Interviewer: A tryptophan sits in a loop at the tail of our target, a bacterial MIP18 family-like domain-containing protein, and forms part of the site for a 94-residue minibinder.

The target is: MLTEQLIFTALKHVIDPEIGINIVDLGLVYDVKLLDGGDVSIKMTMTTAGCPLHESIARGAEDAVRQLEGVSGVKVDLVWDPPWTPDRISDWAKKQLGWK

The starting binder is: SMLSNLRTFLRLYRRYRRRMNREQRRIVRSFFYNNGVNPDDDVPEDAGRHNSMDQVRLILLLYVRWLQQQARRDPRLRDFYRDLFRFYREVRAQ

Predicted structure:
Amino acid sequence: MLTEQLIFTALKHVIDPEIGINIVDLGLVYDVKLLDGGDVSIKMTMTTAGCPLHESIARGAEDAVRQLEGVSGVKVDLVWDPPWTPDRISDWAKKQLGWK
Amino acid sequence: SMLSNLRTFLRLYRRYRRRMNREQRRIVRSFFYNNGVNPDDDVPEDAGRHNSMDQVRLILLLYVRWLQQQARRDPRLRDFYRDLFRFYREVRAQ
């Protein structure tokens, strides 16, 4: 059964290649909506202005979710508001980075 | 070295802190607290000893990315971003 939890789990396979931590634990995924009929809407942000890197990550997010059973369509919206800050990094990722 | 890198970033913070708002200063100051540095004091000799250089490099990259986003919205921060990104490249090459 398709759920928001499964969508977040799929998104954890999308890795920021410079940091080595997935986009969910980096706090880049702002919102996930599972709509009637299996359409999925994702709001996410980027911390890098570089064109090839952010396109690759966004495409990876779309691809990861599209492969889930029960998904009809995927829309990834890249947003700049609210601005991302290091406070959004998960406790697990903070431990990997040596944060106290 | 870890100590040299912490001193360099602290000098950059002090150079640019008056161009930052309260929230921006809080965020940058948190980097120093996480490495055992009070940014209003001298860097203690044991600062950062519990962190690996790989960890500090990754944390620094996150701050560079954050500052890039801030500088896009606030041109007063462009010089700080330029200098911090240059410093990050130097740290990465170590």

How do they meet?

Designer: The binder's second and third helices lie against a site made largely of loops, mixing hydrophobic and acidic side chains. Every structure and binding effect here is a prediction, with no measurement behind it.

Interviewer: The first round swaps binder Leu62 to Ala and Arg65 to His, both in helix 3. What happens?

Designer: The pair is predicted to destabilize the complex severely. Leu62 rests against target Ile19 and Trp84, while Arg65 forms salt bridges with target Asp16 and Glu18. The variant has no reliable placement, and the swaps cannot be judged separately. The starting design remains the baseline, our best so far.

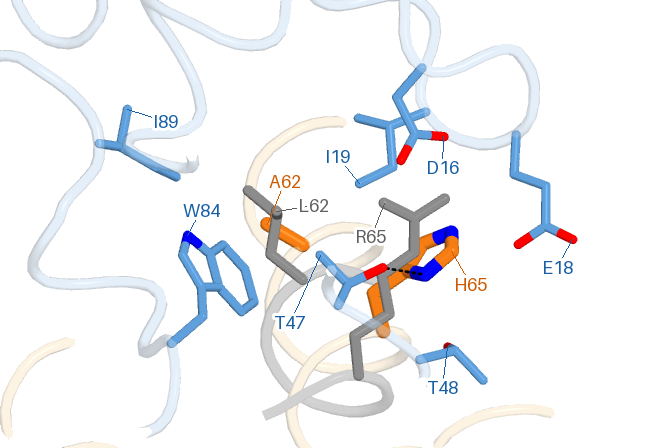
Binder Leu62 to Ala and Arg65 to His, with old side chains gray, new ones orange, and target residues, including Asp16, Glu18 and Trp84, blue. Only one of the repeated predictions is pictured each time, with dashes for its possible hydrogen bonds; the discussion ignores those that don't recur across predictions.

Interviewer: What about Arg26 to His in helix 2, with Leu61 to Phe and Gln68 to His in helix 3?

Designer: That is far inferior by the score. In the baseline, Arg26 pairs with target Asp87, Leu61 meets target Ile19, and Gln68 grazes target Thr48 and Ala49. The variant's position is too uncertain to show which change matters.

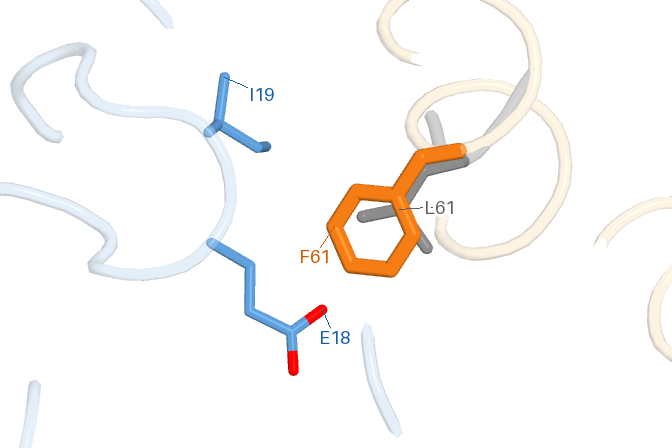
Binder Leu61 to Phe beside target Glu18 and Ile19.

Interviewer: And Leu62 to Met alone?

Designer: It is predicted to bind worse. No dependable arrangement emerges, but branched leucine may fit against target Ile19 and Trp84 better than the longer, more flexible methionine.

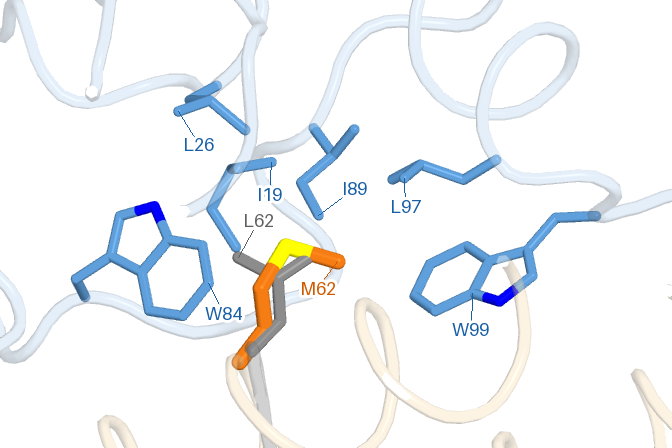
Binder Leu62 to Met among target Ile19, Trp84 and Leu97.

Interviewer: One helical turn back, how does Leu58 to Tyr fare?

Designer: The modelled interaction gets much weaker. Leu58 lies against target Ile19 and Leu97, where a rigid aromatic ring may be too bulky. That is an inference, since the variant cannot be placed confidently.

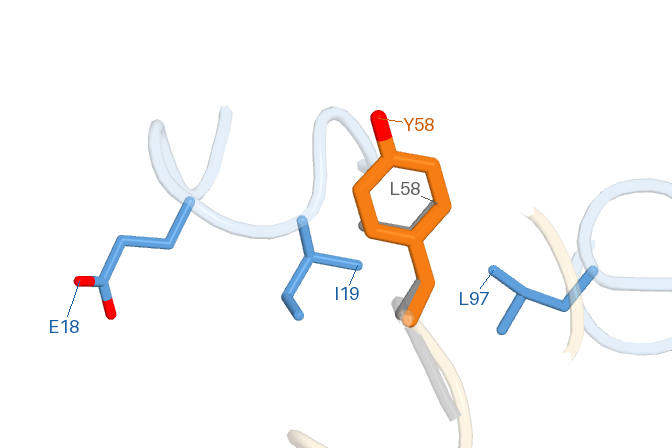
Binder Leu58 to Tyr near target Glu18, Ile19 and Leu97.

Interviewer: In helix 2, what does Ser30 to Asp do?

Designer: It is predicted to stabilize the complex greatly and becomes the baseline. Ser30 has no consistent partner, whereas Asp30 sits near target Asp87, where like charges should repel. Binder Gln69 also loses its hydrogen bond to the backbone of target Met46. These contacts do not explain the gain.

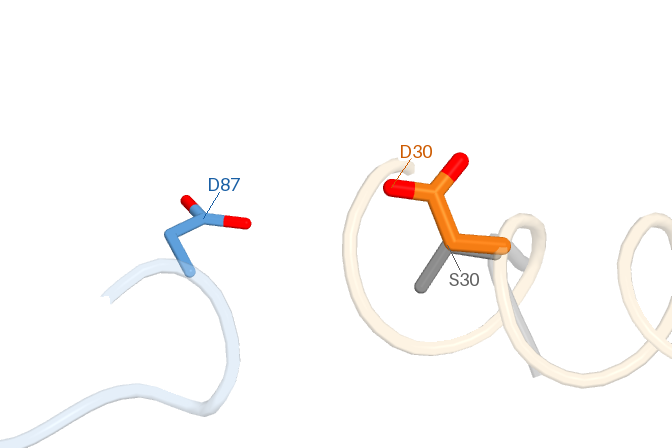
Binder Ser30 to Asp beside target Asp87.

Interviewer: And Arg72 to Thr, in helix 3?

Designer: The score is essentially unchanged, so Arg72 stays. Neither side chain engages the target steadily, which may be why removing the charge matters little.

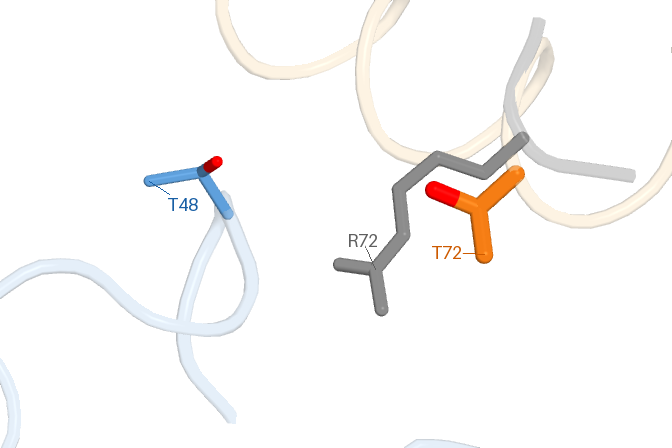
Binder Arg72 to Thr near target Thr48.

Interviewer: On the same helix, what comes of Trp66 to Val?

Designer: Predicted binding is far worse. Trp66 spreads across target Trp84, Thr85 and Pro86, and the variant finds no convincing placement. Valine is probably too small to replace that broad ring.

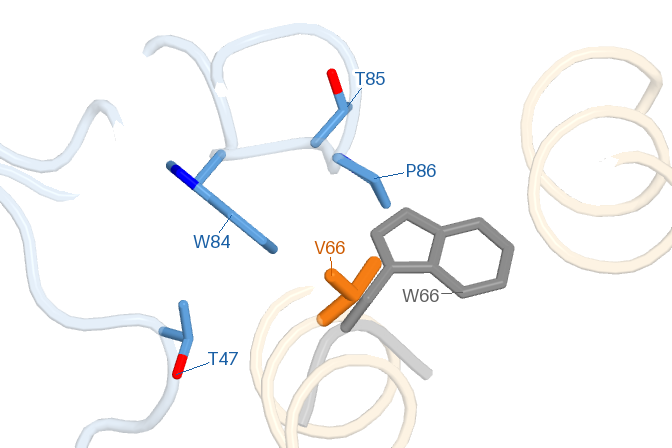
Binder Trp66 to Val against target Trp84, Thr85 and Pro86.

Interviewer: The next round combines Asp54 to Arg and Ile59 to Ser, early in helix 3.

Designer: The modelled interaction gets stronger, and both swaps carry forward. Ile59 contacts target Leu97 and Trp99; serine gives up Leu97 but stays against Trp99 and hydrogen-bonds to it. Arg54 brushes target Ile19, where Asp54 has no steady contact. Elsewhere, binder Leu62 reaches target Leu97, and binder Tyr88 and Arg92 gain polar contacts with target Glu18. The new hydrogen bonds could help, as could extra positive charge near an acidic target, but neither swap is isolated.

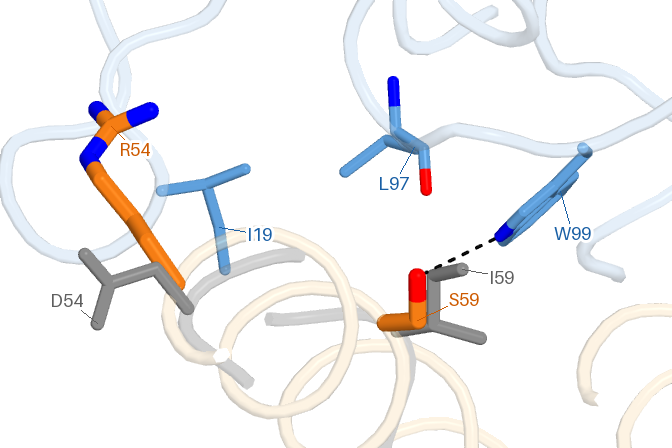
Binder Ile59 to Ser and Asp54 to Arg with target Ile19, Leu97 and Trp99.

Interviewer: What about Phe87 to Leu, in helix 4?

Designer: It scores about level with the baseline and is not kept. Neither residue holds a target contact, although elsewhere binder Trp66 gains a hydrogen bond to the target backbone and binder Leu61 leaves target Ile19.

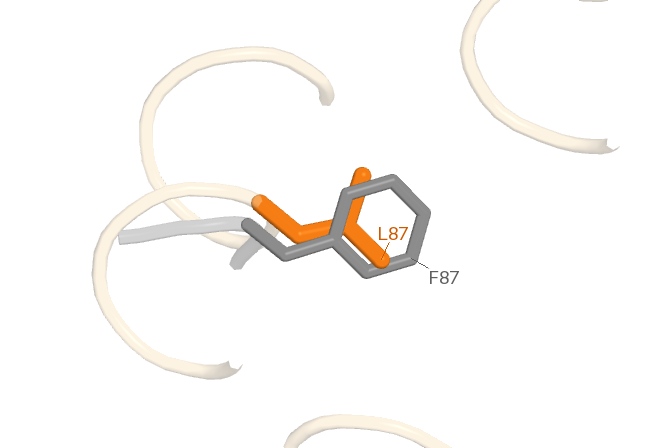
Binder Phe87 to Leu, with no target residue close enough to draw.

Interviewer: Suppose Phe87 to Leu comes with Asn35 to Phe in helix 2 and Val56 to Leu in helix 3?

Designer: That combination is superior by the score, and all three join the baseline. None of the old residues contacts the target steadily, and of the new ones only Phe35 skims it, at Trp99. Binder Asn51 and Gln69 gain hydrogen bonds to the target backbone at Gly98 and Trp84, while binder Tyr88 loses its bond to target Glu18. The benefit may be indirect, through how the helices settle.

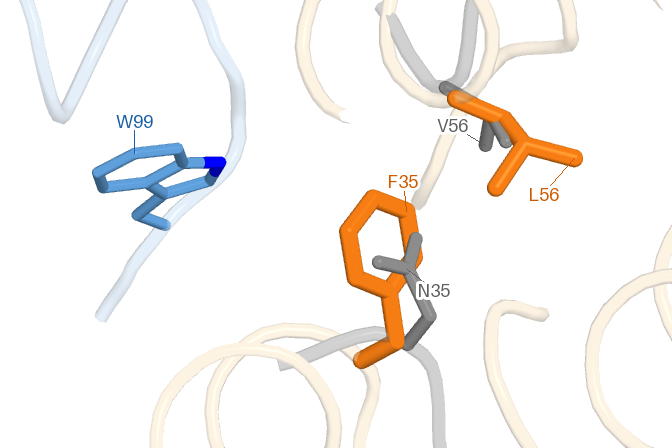
Binder Asn35 to Phe and Val56 to Leu with target Trp99.

Interviewer: How about Asn51 to His, in the loop before helix 3?

Designer: Predicted binding hardly moves, and Asn51 stays. Histidine keeps the hydrogen bond to the backbone of target Gly98 and adds some packing there, so either side chain seems able to serve.

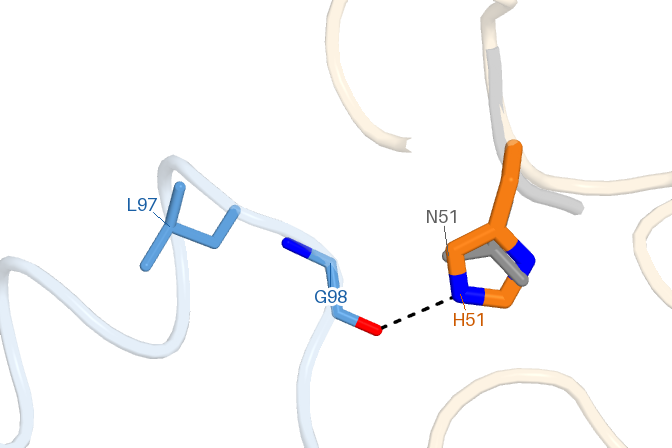
Binder Asn51 to His beside target Leu97 and Gly98.

Interviewer: Then Asn34 to Val in helix 2, together with Arg54 to Ile and Ser59 to Phe?

Designer: These are predicted to destabilize the complex substantially. Val34 still meets target Trp99, while Ile54 loses the light touch on target Ile19. Phe59 lies against target Leu97 and Trp99 but cannot make serine's hydrogen bond. Binder Asn51 and Gln55 also lose their bonds to the target backbone, suggesting that added hydrophobic bulk poorly replaces this polar network.

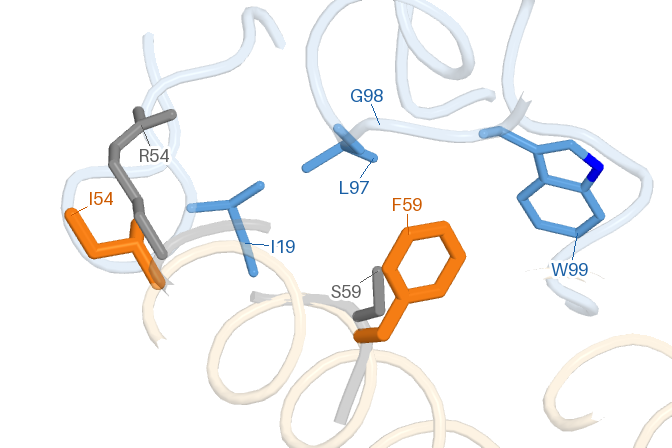
Binder Ser59 to Phe and Arg54 to Ile near target Ile19, Leu97 and Trp99.

Interviewer: Farther along helix 3, what follows from Gln70 to Phe?

Designer: The modelled interaction is about as strong, so the baseline holds. The ring turns a glancing contact with target Pro83 into real packing, but binder Arg73 loses its salt bridge to target Asp81 and its hydrogen bond to the backbone of target Trp80. Gains and losses may cancel.

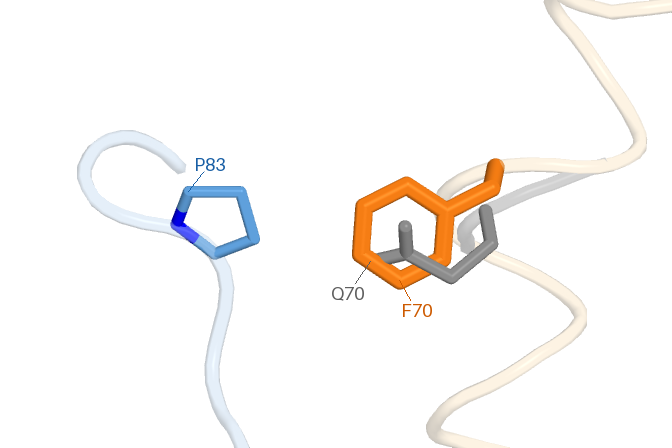
Binder Gln70 to Phe beside target Pro83.

Interviewer: And Leu58 to Gln?

Designer: It roughly ties by the score and is not adopted. Leucine's packing against target Ile19 gives way to a hydrogen bond with that residue's backbone, plus contact with target Leu97. This position apparently accepts a flexible polar side chain more readily than tyrosine's ring.

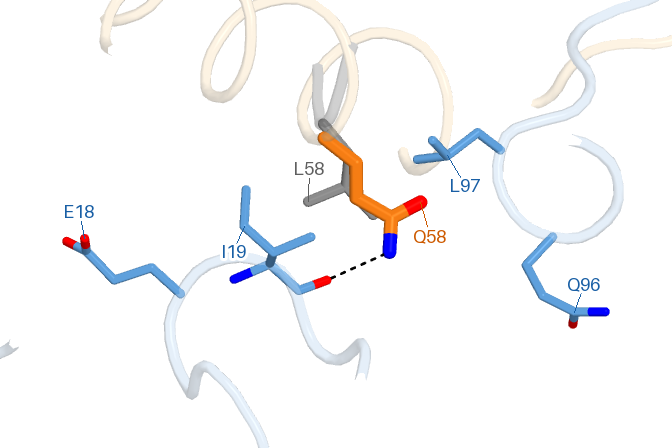
Binder Leu58 to Gln near target Ile19 and Leu97.

Interviewer: What of Asn34 to Glu, with Gln55 to Phe and Gln68 to Leu in helix 3?

Designer: This variant is predicted to bind much worse. Phe55 covers target Leu97, Gly98 and Trp99 but forfeits glutamine's hydrogen bond to the backbone of target Gln96, and binder Asn51 loses its bond too. Glu34 keeps target Trp99 and adds a bond to the backbone of target Lys100, while Leu68 drops a faint contact with target Thr48. The lost hydrogen bonds are a plausible cause, though three swaps share the result.

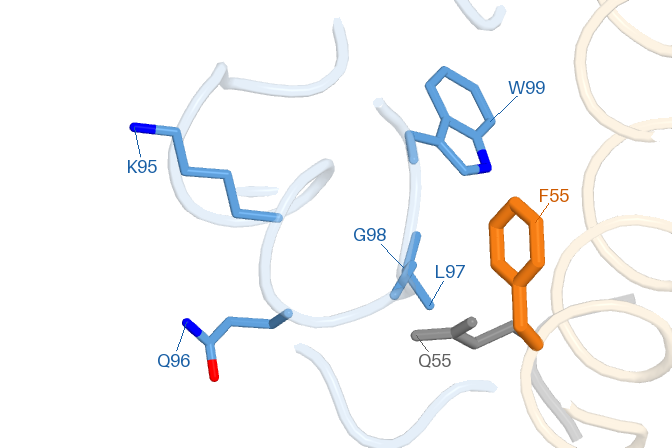
Binder Gln55 to Phe along target Gln96, Leu97, Gly98 and Trp99.

Interviewer: Another round brings Phe35 to Ile, Gln55 to Ile and Leu58 to Met.

Designer: By the score, it is far inferior. Met58 extends from target Ile19 to Ile21 and Leu97, while Ile35 no longer skims target Trp99. Ile55 keeps target Leu97 but cannot hydrogen-bond to Gln96, and binder Asn51 again loses its bond. That repetition hints that these backbone bonds matter, without singling out one swap.

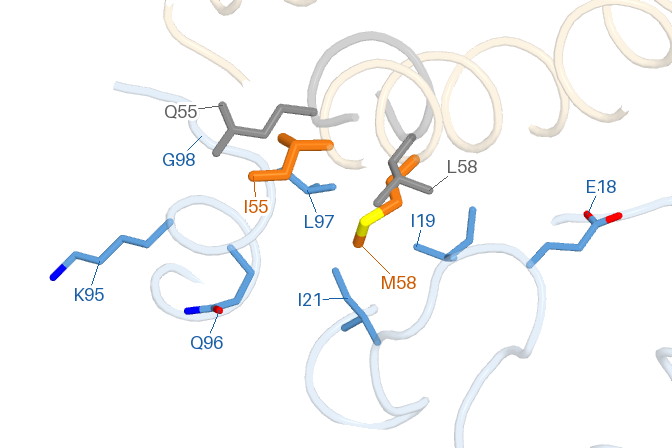
Binder Gln55 to Ile and Leu58 to Met with target Ile19, Ile21, Gln96 and Leu97.

Interviewer: How do Leu62 to Ser and Arg65 to Lys compare with the baseline?

Designer: Together they make the modelled interaction far weaker. Leu62 nestles among target Ile19, Trp84 and Leu97, whereas serine makes only marginal contacts. Lys65 retains the salt bridge to target Glu18 and the hydrogen bond to target Thr47, but misses Asp16. An underfilled pocket and the loss of arginine's wider charged group could both contribute.

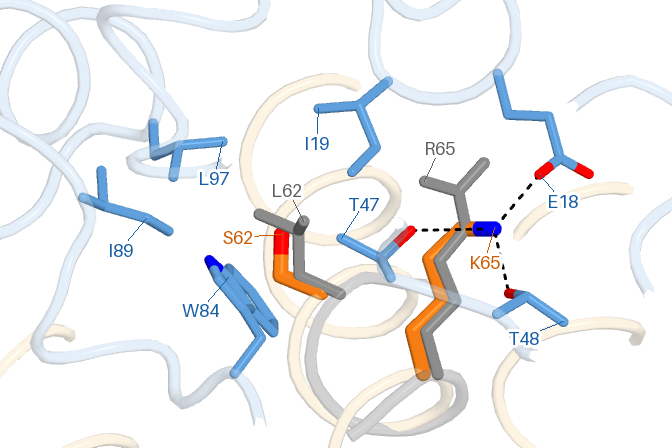
Binder Arg65 to Lys and Leu62 to Ser among target Glu18, Ile19, Thr47 and Trp84.

Interviewer: And Leu62 to Tyr by itself?

Designer: It is predicted to destabilize the complex sharply. Tyrosine keeps leucine's partners and adds target Leu26, Ile89 and Trp99, so touching more is not enough. The ring may crowd this hydrophobic pocket or bury its hydroxyl without a partner.

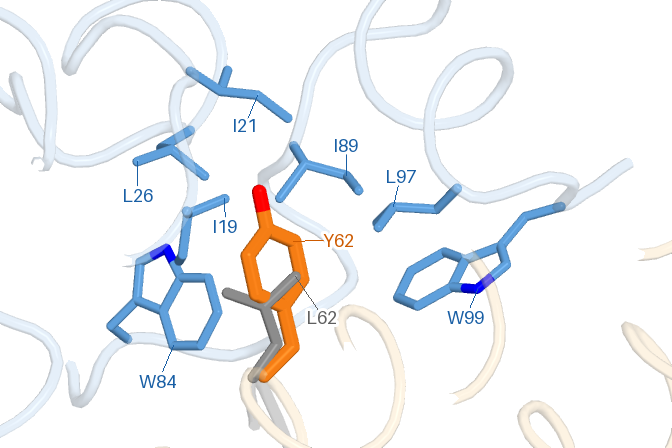
Binder Leu62 to Tyr among target Ile19, Leu26, Trp84, Ile89, Leu97 and Trp99.

Interviewer: What about Leu58 to Gly, Tyr63 to Phe and Arg65 to Met, all in helix 3?

Designer: The set is predicted to bind worse. Phe63 preserves tyrosine's contacts with target Pro86 and Trp99. Gly58 scarcely reaches target Ile19 and may loosen the helix. Met65 rests on target Thr47 and Trp84 but, being uncharged, gives up the salt bridges to Asp16 and Glu18. Each swap's share is unresolved.

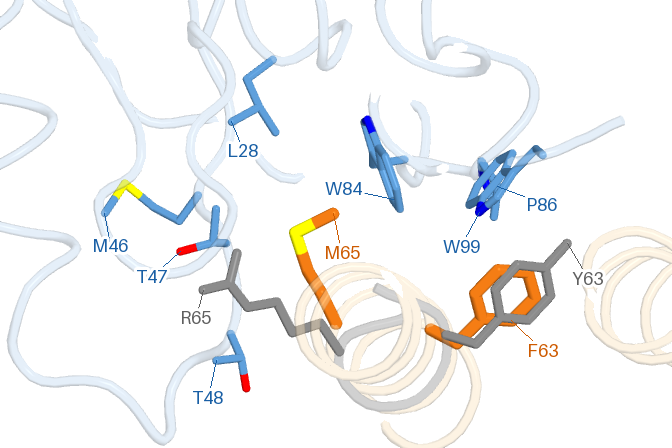
Binder Arg65 to Met and Tyr63 to Phe with target Thr47, Trp84, Pro86 and Trp99.

Interviewer: Which design comes out best overall?

Designer: The one carrying Ser30 to Asp, Asn35 to Phe, Asp54 to Arg, Val56 to Leu, Ile59 to Ser and Phe87 to Leu. It is predicted to bind far better than the start, with a confidently modelled interface.

Its sequence is: SMLSNLRTFLRLYRRYRRRMNREQRRIVRDFFYNFGVNPDDDVPEDAGRHNSMRQLRLSLLLYVRWLQQQARRDPRLRDFYRDLFRLYREVRAQ

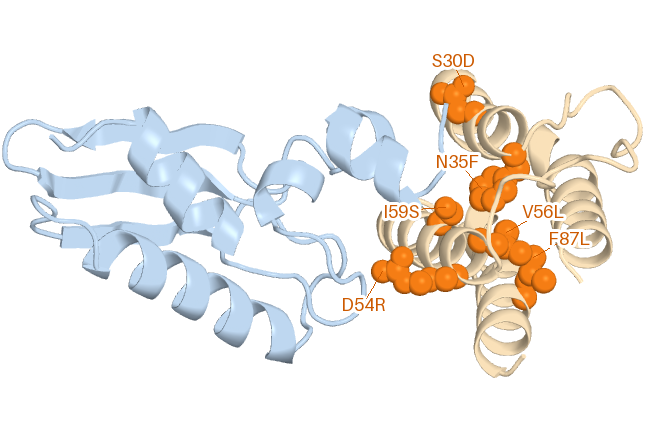
The whole final complex, with the target pale blue, the binder pale orange, and side chains that differ from the start as orange spheres.

Interviewer: So what does this target want from a binder?

Designer: The predictions favor a helix with a closely fitted hydrophobic center. Binder position 62 prefers leucine against target Ile19, Trp84 and Leu97, and position 66 a broad tryptophan ring over target Trp84 through Pro86. Beside them, an aromatic residue at 63 meets target Pro86 and Trp99, and arginine at 65 spans target Asp16 and Glu18, though neither is varied alone.

Along the target's tail, the favored design uses polar side chains: binder Asn51 and Gln55 bond to the target backbone, and Ser59 to target Trp99. The predictions also favor aspartate at binder position 30, for reasons the contacts leave open, and tolerate histidine at 51 or glutamine at 58.

They argue against methionine or tyrosine at binder position 62, tyrosine at 58, shrinking 66 to valine, and combinations that remove Arg65 or trade the hydrogen bonds at 55 and 59 for hydrophobic bulk.